# Editing a Minibinder Against a Fibronectin-Binding Protein

The target is a fibronectin-binding protein from Rhodospirillales.

Target sequence: MPVATMMRRTVLGAALAMGLAGAALAQGADDLSGTYQVQGQNPGSGQGTYGADITVKMVGEVYQLTWASGDQQAVGSGLRLGDTFAVTWQDPKSKESAIAVYIIMPDGGLKGRWAPLGAESAGTEDWTRKP

Starting binder sequence: DLEELIRLLREFQRLQKEFKREKAYLQLEPPGSPEAEKRIKRIEELADQMTEVFIKILQVMMRMMAEMAESQ

The two are predicted to dock like this:
Amino acid sequence: MPVATMMRRTVLGAALAMGLAGAALAQGADDLSGTYQVQGQNPGSGQGTYGADITVKMVGEVYQLTWASGDQQAVGSGLRLGDTFAVTWQDPKSKESAIAVYIIMPDGGLKGRWAPLGAESAGTEDWTRKP
Amino acid sequence: DLEELIRLLREFQRLQKEFKREKAYLQLEPPGSPEAEKRIKRIEELADQMTEVFIKILQVMMRMMAEMAESQ
Repeated sequence: MPVATMMRRTVLGAALAMGLAGAALAQGADDLSGTYQVQGQNPGSGQGTYGADITVKMVGEVYQLTWASGDQQAVGSGLRLGDTFAVTWQDPKSKESAIAVYIIMPDGGLKGRWAPLGAESAGTEDWTRKP
Repeated sequence: DLEELIRLLREFQRLQKEFKREKAYLQLEPPGSPEAEKRIKRIEELADQMTEVFIKILQVMMRMMAEMAESQ
């Protein structure tokens, strides 16, 4: 199963903008560890937005990530460089992989794009910190 | 491919500088103020553009690596 399909399992993820004014600025900027609610769009004009849950854990100088949406799962490795967070995702069963890049927003959320290896189109993901 | 990569890298650097500047200005604004809202909207636009440019950089690099492997 392609990584794009892995992330396409849908439900309404109303990524309502959490109130951005000041609430999360300090907490999200220095350590990305935590849990996030994700609203995503699959690459291309193929149908499908999706919701997902992501965990992020700092392990030394890098990050380990999990992504889950229903029965679908991916694992990731991440590297933060300033405001940019680069991630590789992999389906642990199929071993299909994707590249991703996210920008760390002032509210502690992330705004990113991702693409399966070899793909010419990218999907999007918006991450909102869970309390 | 090399010309495109250089162009994309320069664009990313320009966007990154603007993003950092807007974040700095945001810290000076009262939360919820009209100016804070303007800054947040601009920051969101910049983040979207930065991710678009960065993904293209990675895709160009992968294409260049594949082309080099074929010519070897």

All structures and binding effects described here are computed predictions, not laboratory measurements.

## Round 1: F19Y

The edit F19Y adds a hydroxyl to a ring on binder helix 1 that rests against target D83 and I103. Predicted affinity is essentially unchanged, and the starting design remains the parent, the design on which the next edit is made.

Y19 keeps both contacts and forms a hydrogen bond to the backbone of target I104. Elsewhere, binder M62 gains contact with target I99, while binder K23 loses its packing against target P106. The new bond may only repay the cost of taking the hydroxyl out of water.

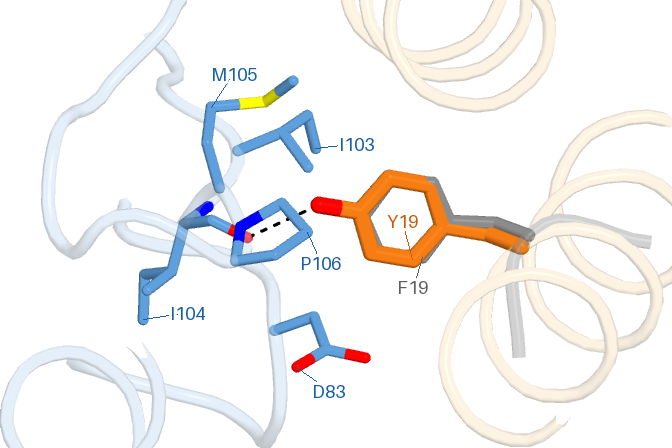
F19Y near target D83, I103 and I104, with the old side chain in gray, the new one in orange and target residues in blue. These views use one predicted model apiece and draw its polar contacts as dashes; only those that persist from model to model count as bonds in the text.

## Round 2: K23Y

Binder K23, on helix 1, forms a salt bridge with target D83 and lies against target P106. With K23Y, the design comes out far behind in the prediction, and the parent stands.

The variant cannot be placed reliably on the target, so its contacts are unknown. A plausible explanation is that tyrosine removes the positive charge facing D83 and puts a rigid ring where a flexible chain fits.

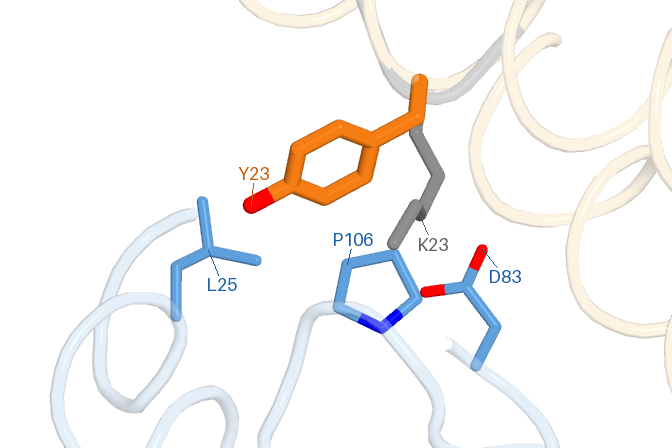
K23Y laid onto the parent's pose, near target D83 and P106.

## Round 3: E44S/D48R

The edits E44S/D48R replace two acidic residues on binder helix 2. E44 packs against target M105, while D48 touches target K111 and makes a salt bridge with target R113. Predicted affinity decreases sharply, and neither edit is kept.

No dependable model of the complex emerges. Arginine at position 48 would bring positive charge up to two basic target residues, making repulsion a likely cause. The short serine may also give up packing, however, and the two effects cannot be separated.

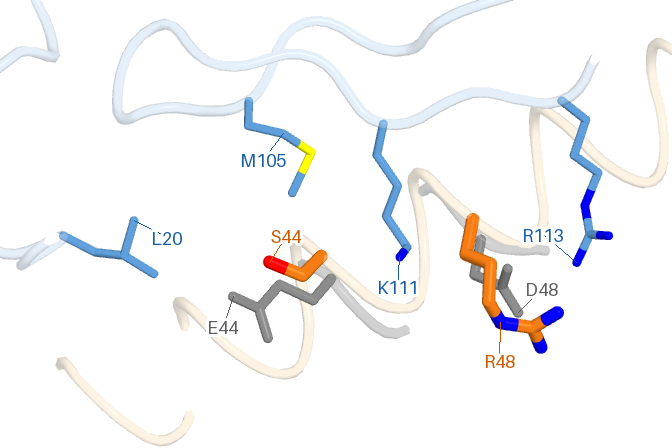
E44S/D48R overlaid on the parent's pose, with target M105, K111 and R113.

## Round 4: Q27K/M62V

This round combines Q27K on helix 1 with M62V on helix 2. Binder Q27 has no persistent target contact, and M62 rests on target L117. The variant is superior by the score and becomes the parent.

K27 likewise finds no lasting partner, and V62 keeps the contact with L117. Binder I55 gains packing against target W114 and A122. The smaller side chain at position 62 may let the helix settle more closely, although neither edit is tested alone.

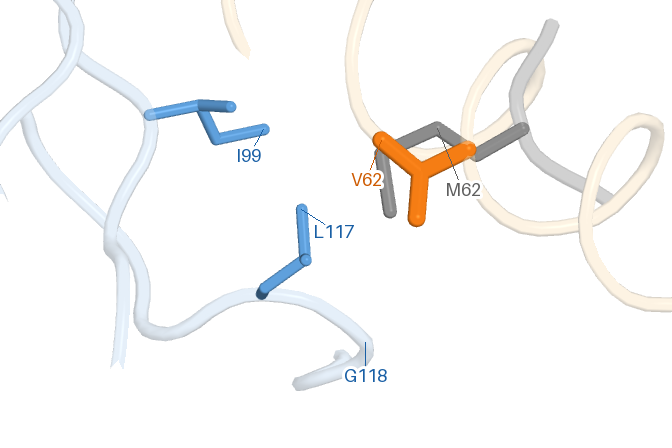
M62V beside target I99, L117 and G118.

## Round 5: Q59H

In the parent, Q59 on helix 2 hydrogen-bonds to the backbone of target A119 and S121 and packs against target E120. Q59H proves inferior by the score, so glutamine stays.

H59 only grazes target I99, A115 and A119. Binder I55 also loses target W114 and A122, and binder V62 loses target L117. The histidine ring probably cannot reproduce the reach and hydrogen-bond geometry of the glutamine amide, and the disturbance appears to spread to neighboring turns.

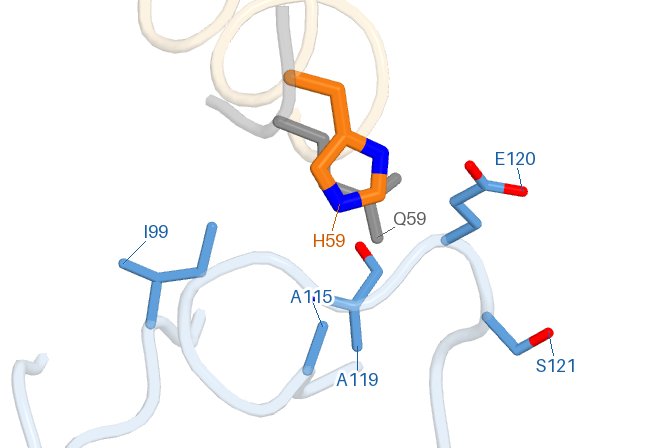
Q59H with target I99, A115, A119, E120 and S121.

## Round 6: F19S/L26A/E44K

The edits F19S/L26A/E44K involve both helices. Binder F19 contacts target D83 and I103, L26 contacts target P106, and E44 contacts target M105. There is a large decrease in predicted affinity, and all three edits are dropped.

The prediction settles on no trustworthy binding arrangement. Shrinking two hydrophobic side chains probably strips much of the packing surface from helix 1, while K44 adds positive charge near a basic part of the target. The share due to each edit is unknown.

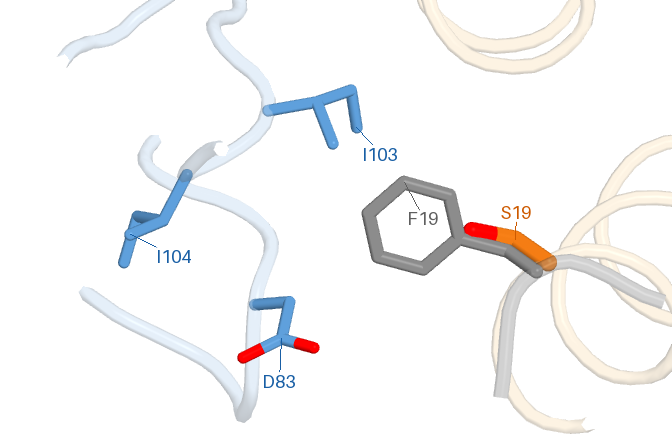
F19S next to target D83, I103 and I104.

## Round 7: F12M

F12M exchanges a ring for a flexible chain at a helix 1 position that only brushes target T84. The variant comes out behind in the prediction, and the parent keeps F12.

M12 makes the same faint contact. Binder F54 gains packing on target T84, while binder T51 loses target V101. These shifts do not clearly explain the result; the ring may help support the binder's own fold.

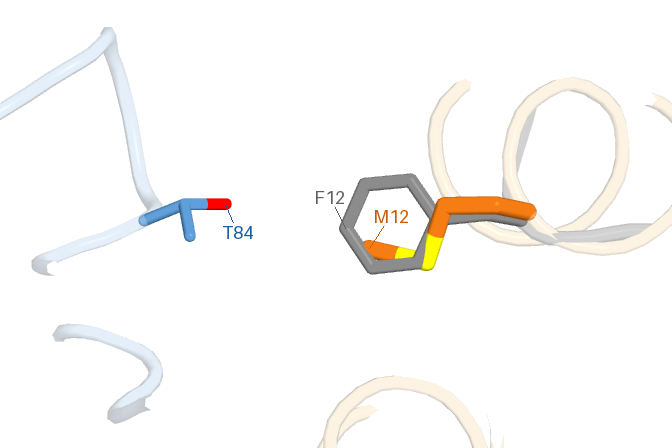
F12M near target T84.

## Round 8: F54I

Binder F54, on helix 2, lies against V101 in a target strand. F54I keeps the position hydrophobic but removes the ring. By the score the variant is far inferior, and it is set aside.

I54 still touches V101, so the contacts do not account for the loss. Isoleucine is smaller and branches at its β-carbon, close to the backbone, and it may fill this space less well than a broad, flat ring.

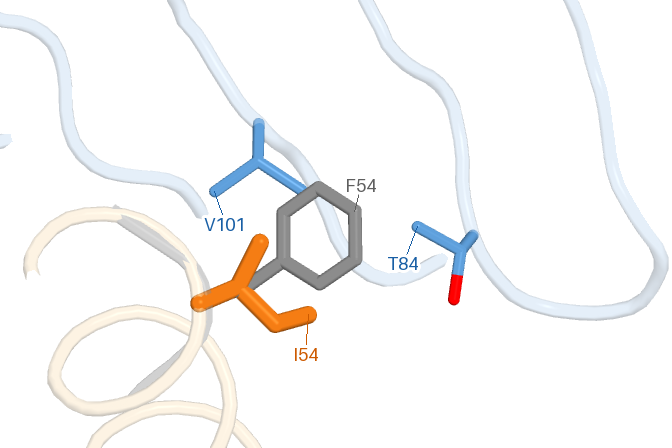
F54I with target T84 and V101.

## Round 9: K38R/T51A/I55L

All three edits in K38R/T51A/I55L fall on helix 2. Binder K38 makes no regular target contact. T51 packs against target V101, I103, G112 and R113 and hydrogen-bonds to R113, while I55 touches target I99, V101, R113, W114 and A122. Predicted affinity increases, and all three edits pass into the parent.

R38 stays clear of the interface. A51 retains G112 and R113, without the hydrogen bond, and L55 retains every partner but A122. Binder L58 also loosens against target I99. The gain thus comes despite lost contacts. Alanine and leucine favor helices more than β-branched threonine and isoleucine do, and they may also fit the target strands better, but this round isolates no single edit.

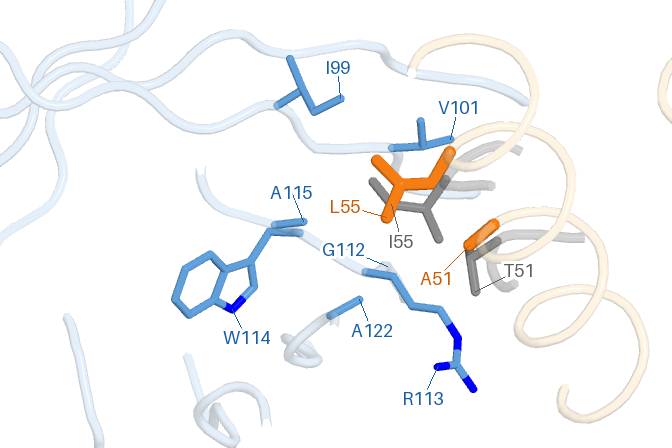
T51A/I55L facing target I99, V101, G112, R113, W114 and A122.

## Round 10: M61A

M61A shortens a helix 2 residue that has no sustained contact with the target. The design comes out ahead in the prediction and is the new parent.

A61 has no such contact either, so the interface offers no direct explanation. Alanine may steady the helix or remove bulk that the binder accommodates poorly.

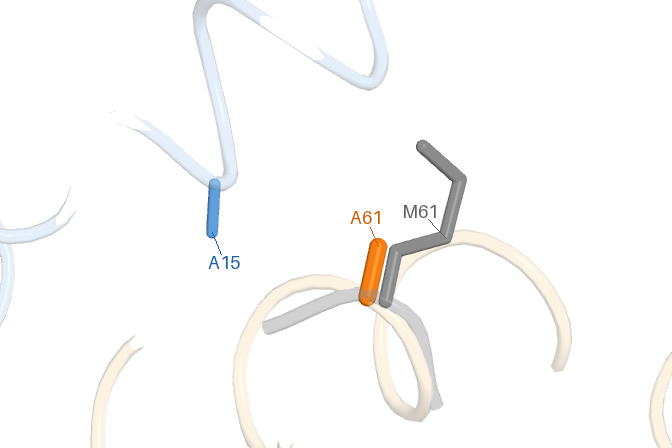
M61A near target A15, with the old binder laid onto the new pose.

## Round 11: D48E/L55M/A61M

The edits D48E/L55M/A61M lengthen three side chains on helix 2. Binder D48 touches target K111 and pairs with target R113; L55 packs against target I99, V101, R113 and W114; A61 has no steady partner. The result is inferior by the score, leaving the parent unchanged.

E48 forms its salt bridge with K111 instead of R113, and M55 adds target A100 and A122. Binder E44 and Q59 gain target K111 and E120, respectively, but binder A51 and E52 lose R113, and binder L26 loses target P106. Weaker engagement of R113 may matter. Since A61M undoes the previous round's favorable edit, it could also explain the decline on its own.

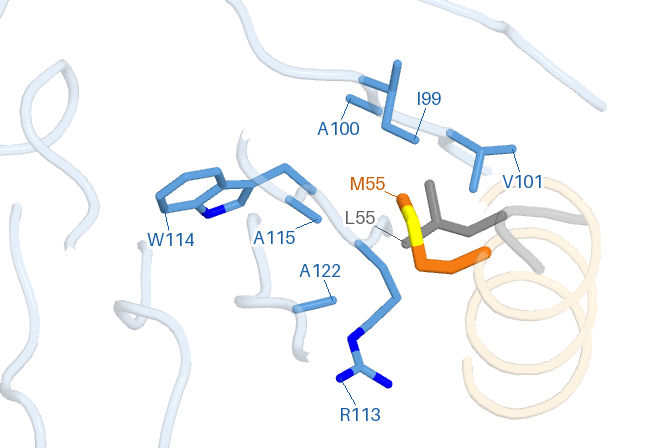
L55M among target I99, A100, V101, R113, W114 and A122.

## Round 12: V62I

In the current parent, V62 on helix 2 no longer holds a steady target contact. V62I lengthens it by one carbon. Predicted affinity increases, and the edit is carried forward.

I62 makes light contact with target I99 and L117. Its extra reach may cover the edge of this hydrophobic patch, though such faint contacts make the explanation tentative.

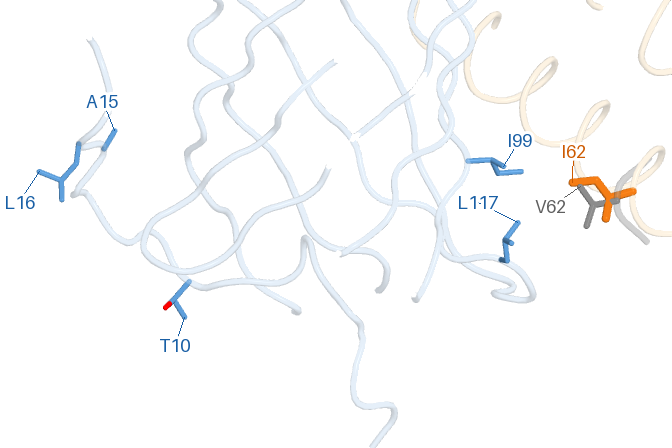
V62I with nearby target residues, including I99 and L117.

## Round 13: L55I

L55I restores the starting residue at a position where leucine packs against target I99, V101, R113 and W114. The prediction puts this variant far behind the parent, which retains L55.

I55 keeps I99 and R113 but trades V101 and W114 for target A100 and A122. Binder A51 loses R113, and binder F54 loses target T84. Several gains fail to compensate: a salt bridge from binder E52 to R113, packing of binder L58 on I99, and a hydrogen bond from binder Q59 to the target A119 backbone. Because the two isomers are the same size, shape is the likely cause. This single edit supports a role for leucine in the round 9 gain, at least alongside A51.

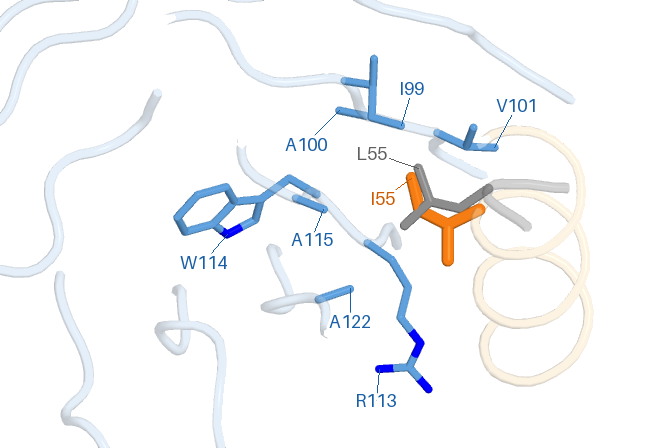
L55I with target I99, A100, V101, R113, W114 and A122.

## Round 14: L9I

L9I makes the same exchange on helix 1, where binder L9 has no consistent target contact. The variant is about level with the parent by the score and is not adopted.

I9 also stays off the interface. Branching appears to matter much less here than at position 55, where the side chain must fit the target.

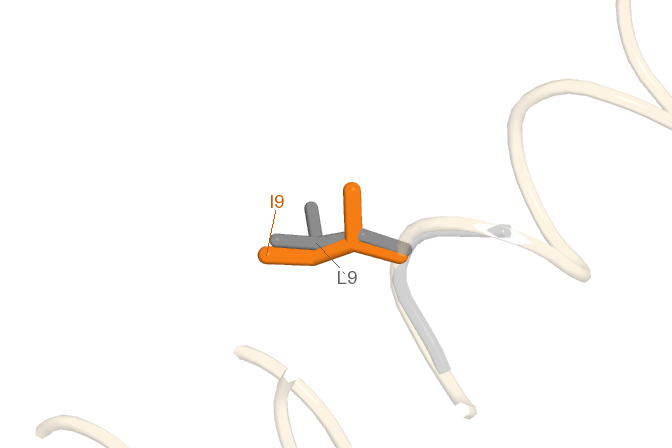
L9I, with no target residue close enough to be drawn.

## Round 15: L58A

Binder L58, on helix 2, only skims target I99 and V101. When L58A trims it to a methyl group, predicted affinity decreases steeply, and the parent is retained.

A58 has glancing contacts with target M18 and I99. Binder L55 loses target V101, and binder A47 loses target K111. Leucine may therefore brace its neighbors and shield the hydrophobic patch from water, contributing more than its direct contacts suggest.

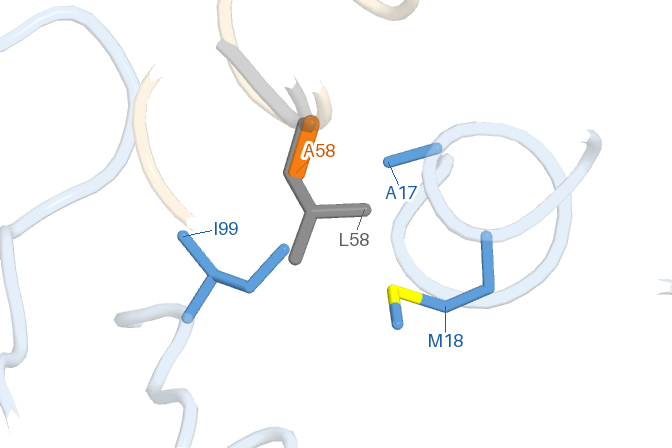
L58A near target M18 and I99, with the old binder laid onto the new pose.

## Round 16: A47M/L58F

A47M/L58F enlarges two helix 2 residues. Binder A47 nestles against target I103, M105 and K111, while L58 lightly touches target I99 and V101. The pair is far inferior by the score and is discarded.

The variant's position on the target is too uncertain to give contacts. Methionine probably overfills the space occupied by alanine, and phenylalanine may crowd its neighbors. Either edit or both could be responsible.

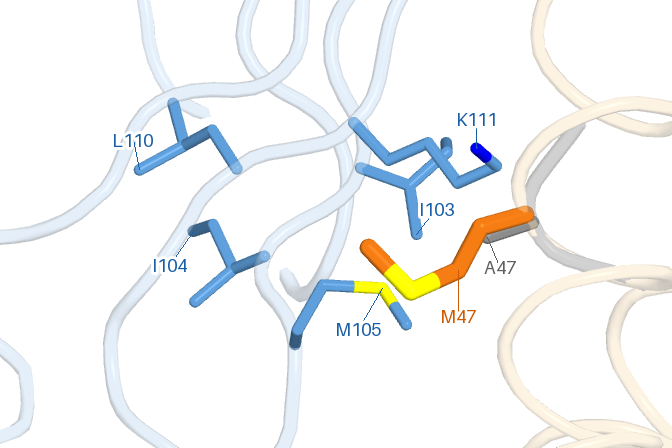
A47M laid onto the parent's pose, near target I103, M105 and K111.

## The final design: Q27K/K38R/T51A/I55L/M61A/M62I

The best design is the parent established in round 12, which also inherits edits from rounds 4, 9 and 10. It comes out far ahead of the starting binder in the prediction, and its interface is modelled with confidence.

Final binder sequence: DLEELIRLLREFQRLQKEFKREKAYLKLEPPGSPEAERRIKRIEELADQMAEVFLKILQVAIRMMAEMAESQ

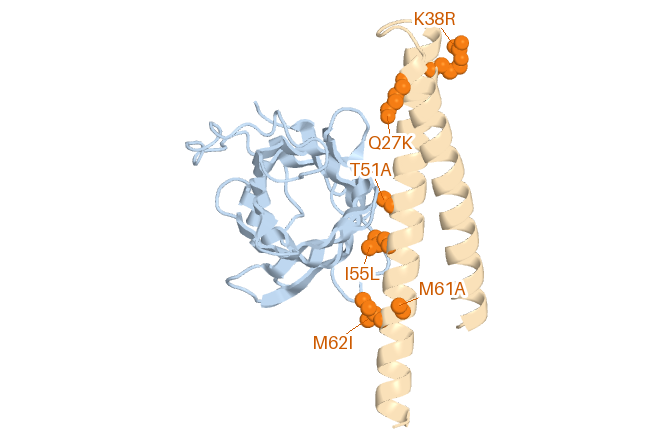
The whole final complex, with the target in pale blue, the binder in pale orange and side chains that differ from the start as orange spheres.

## What this target wants from a binder

The predictions favor a helix with a closely fitted hydrophobic face laid over target I99, V101, I103 and M105. On that face, they favor the ring of F54 and the shape of L55 over isoleucine at either position. Small residues, A47 and A51, sit against the target strands, with binder M50 packing alongside, although the case for small size rests on combined edits. At the edge of the patch, leucine is preferred to alanine at binder position 58, and isoleucine to valine at 62. From helix 1, F19 covers target I103, where tyrosine serves about equally well, and L26 joins I43 of helix 2 against target P106.

Around this core, the favored designs carry complementary charges, with binder K23 opposite target D83 and binder D48 opposite target R113. The predictions also prefer glutamine to histidine at binder position 59, and F12 and A61 to methionine, although these last two have little or no target contact.

The edits to avoid, by these predictions, are those that remove or reverse the paired charges, shrink the large packing residues, or add bulk where the fit is already close. An added contact or hydrogen bond does not by itself raise predicted affinity; side-chain shape at the center of the interface appears to matter more.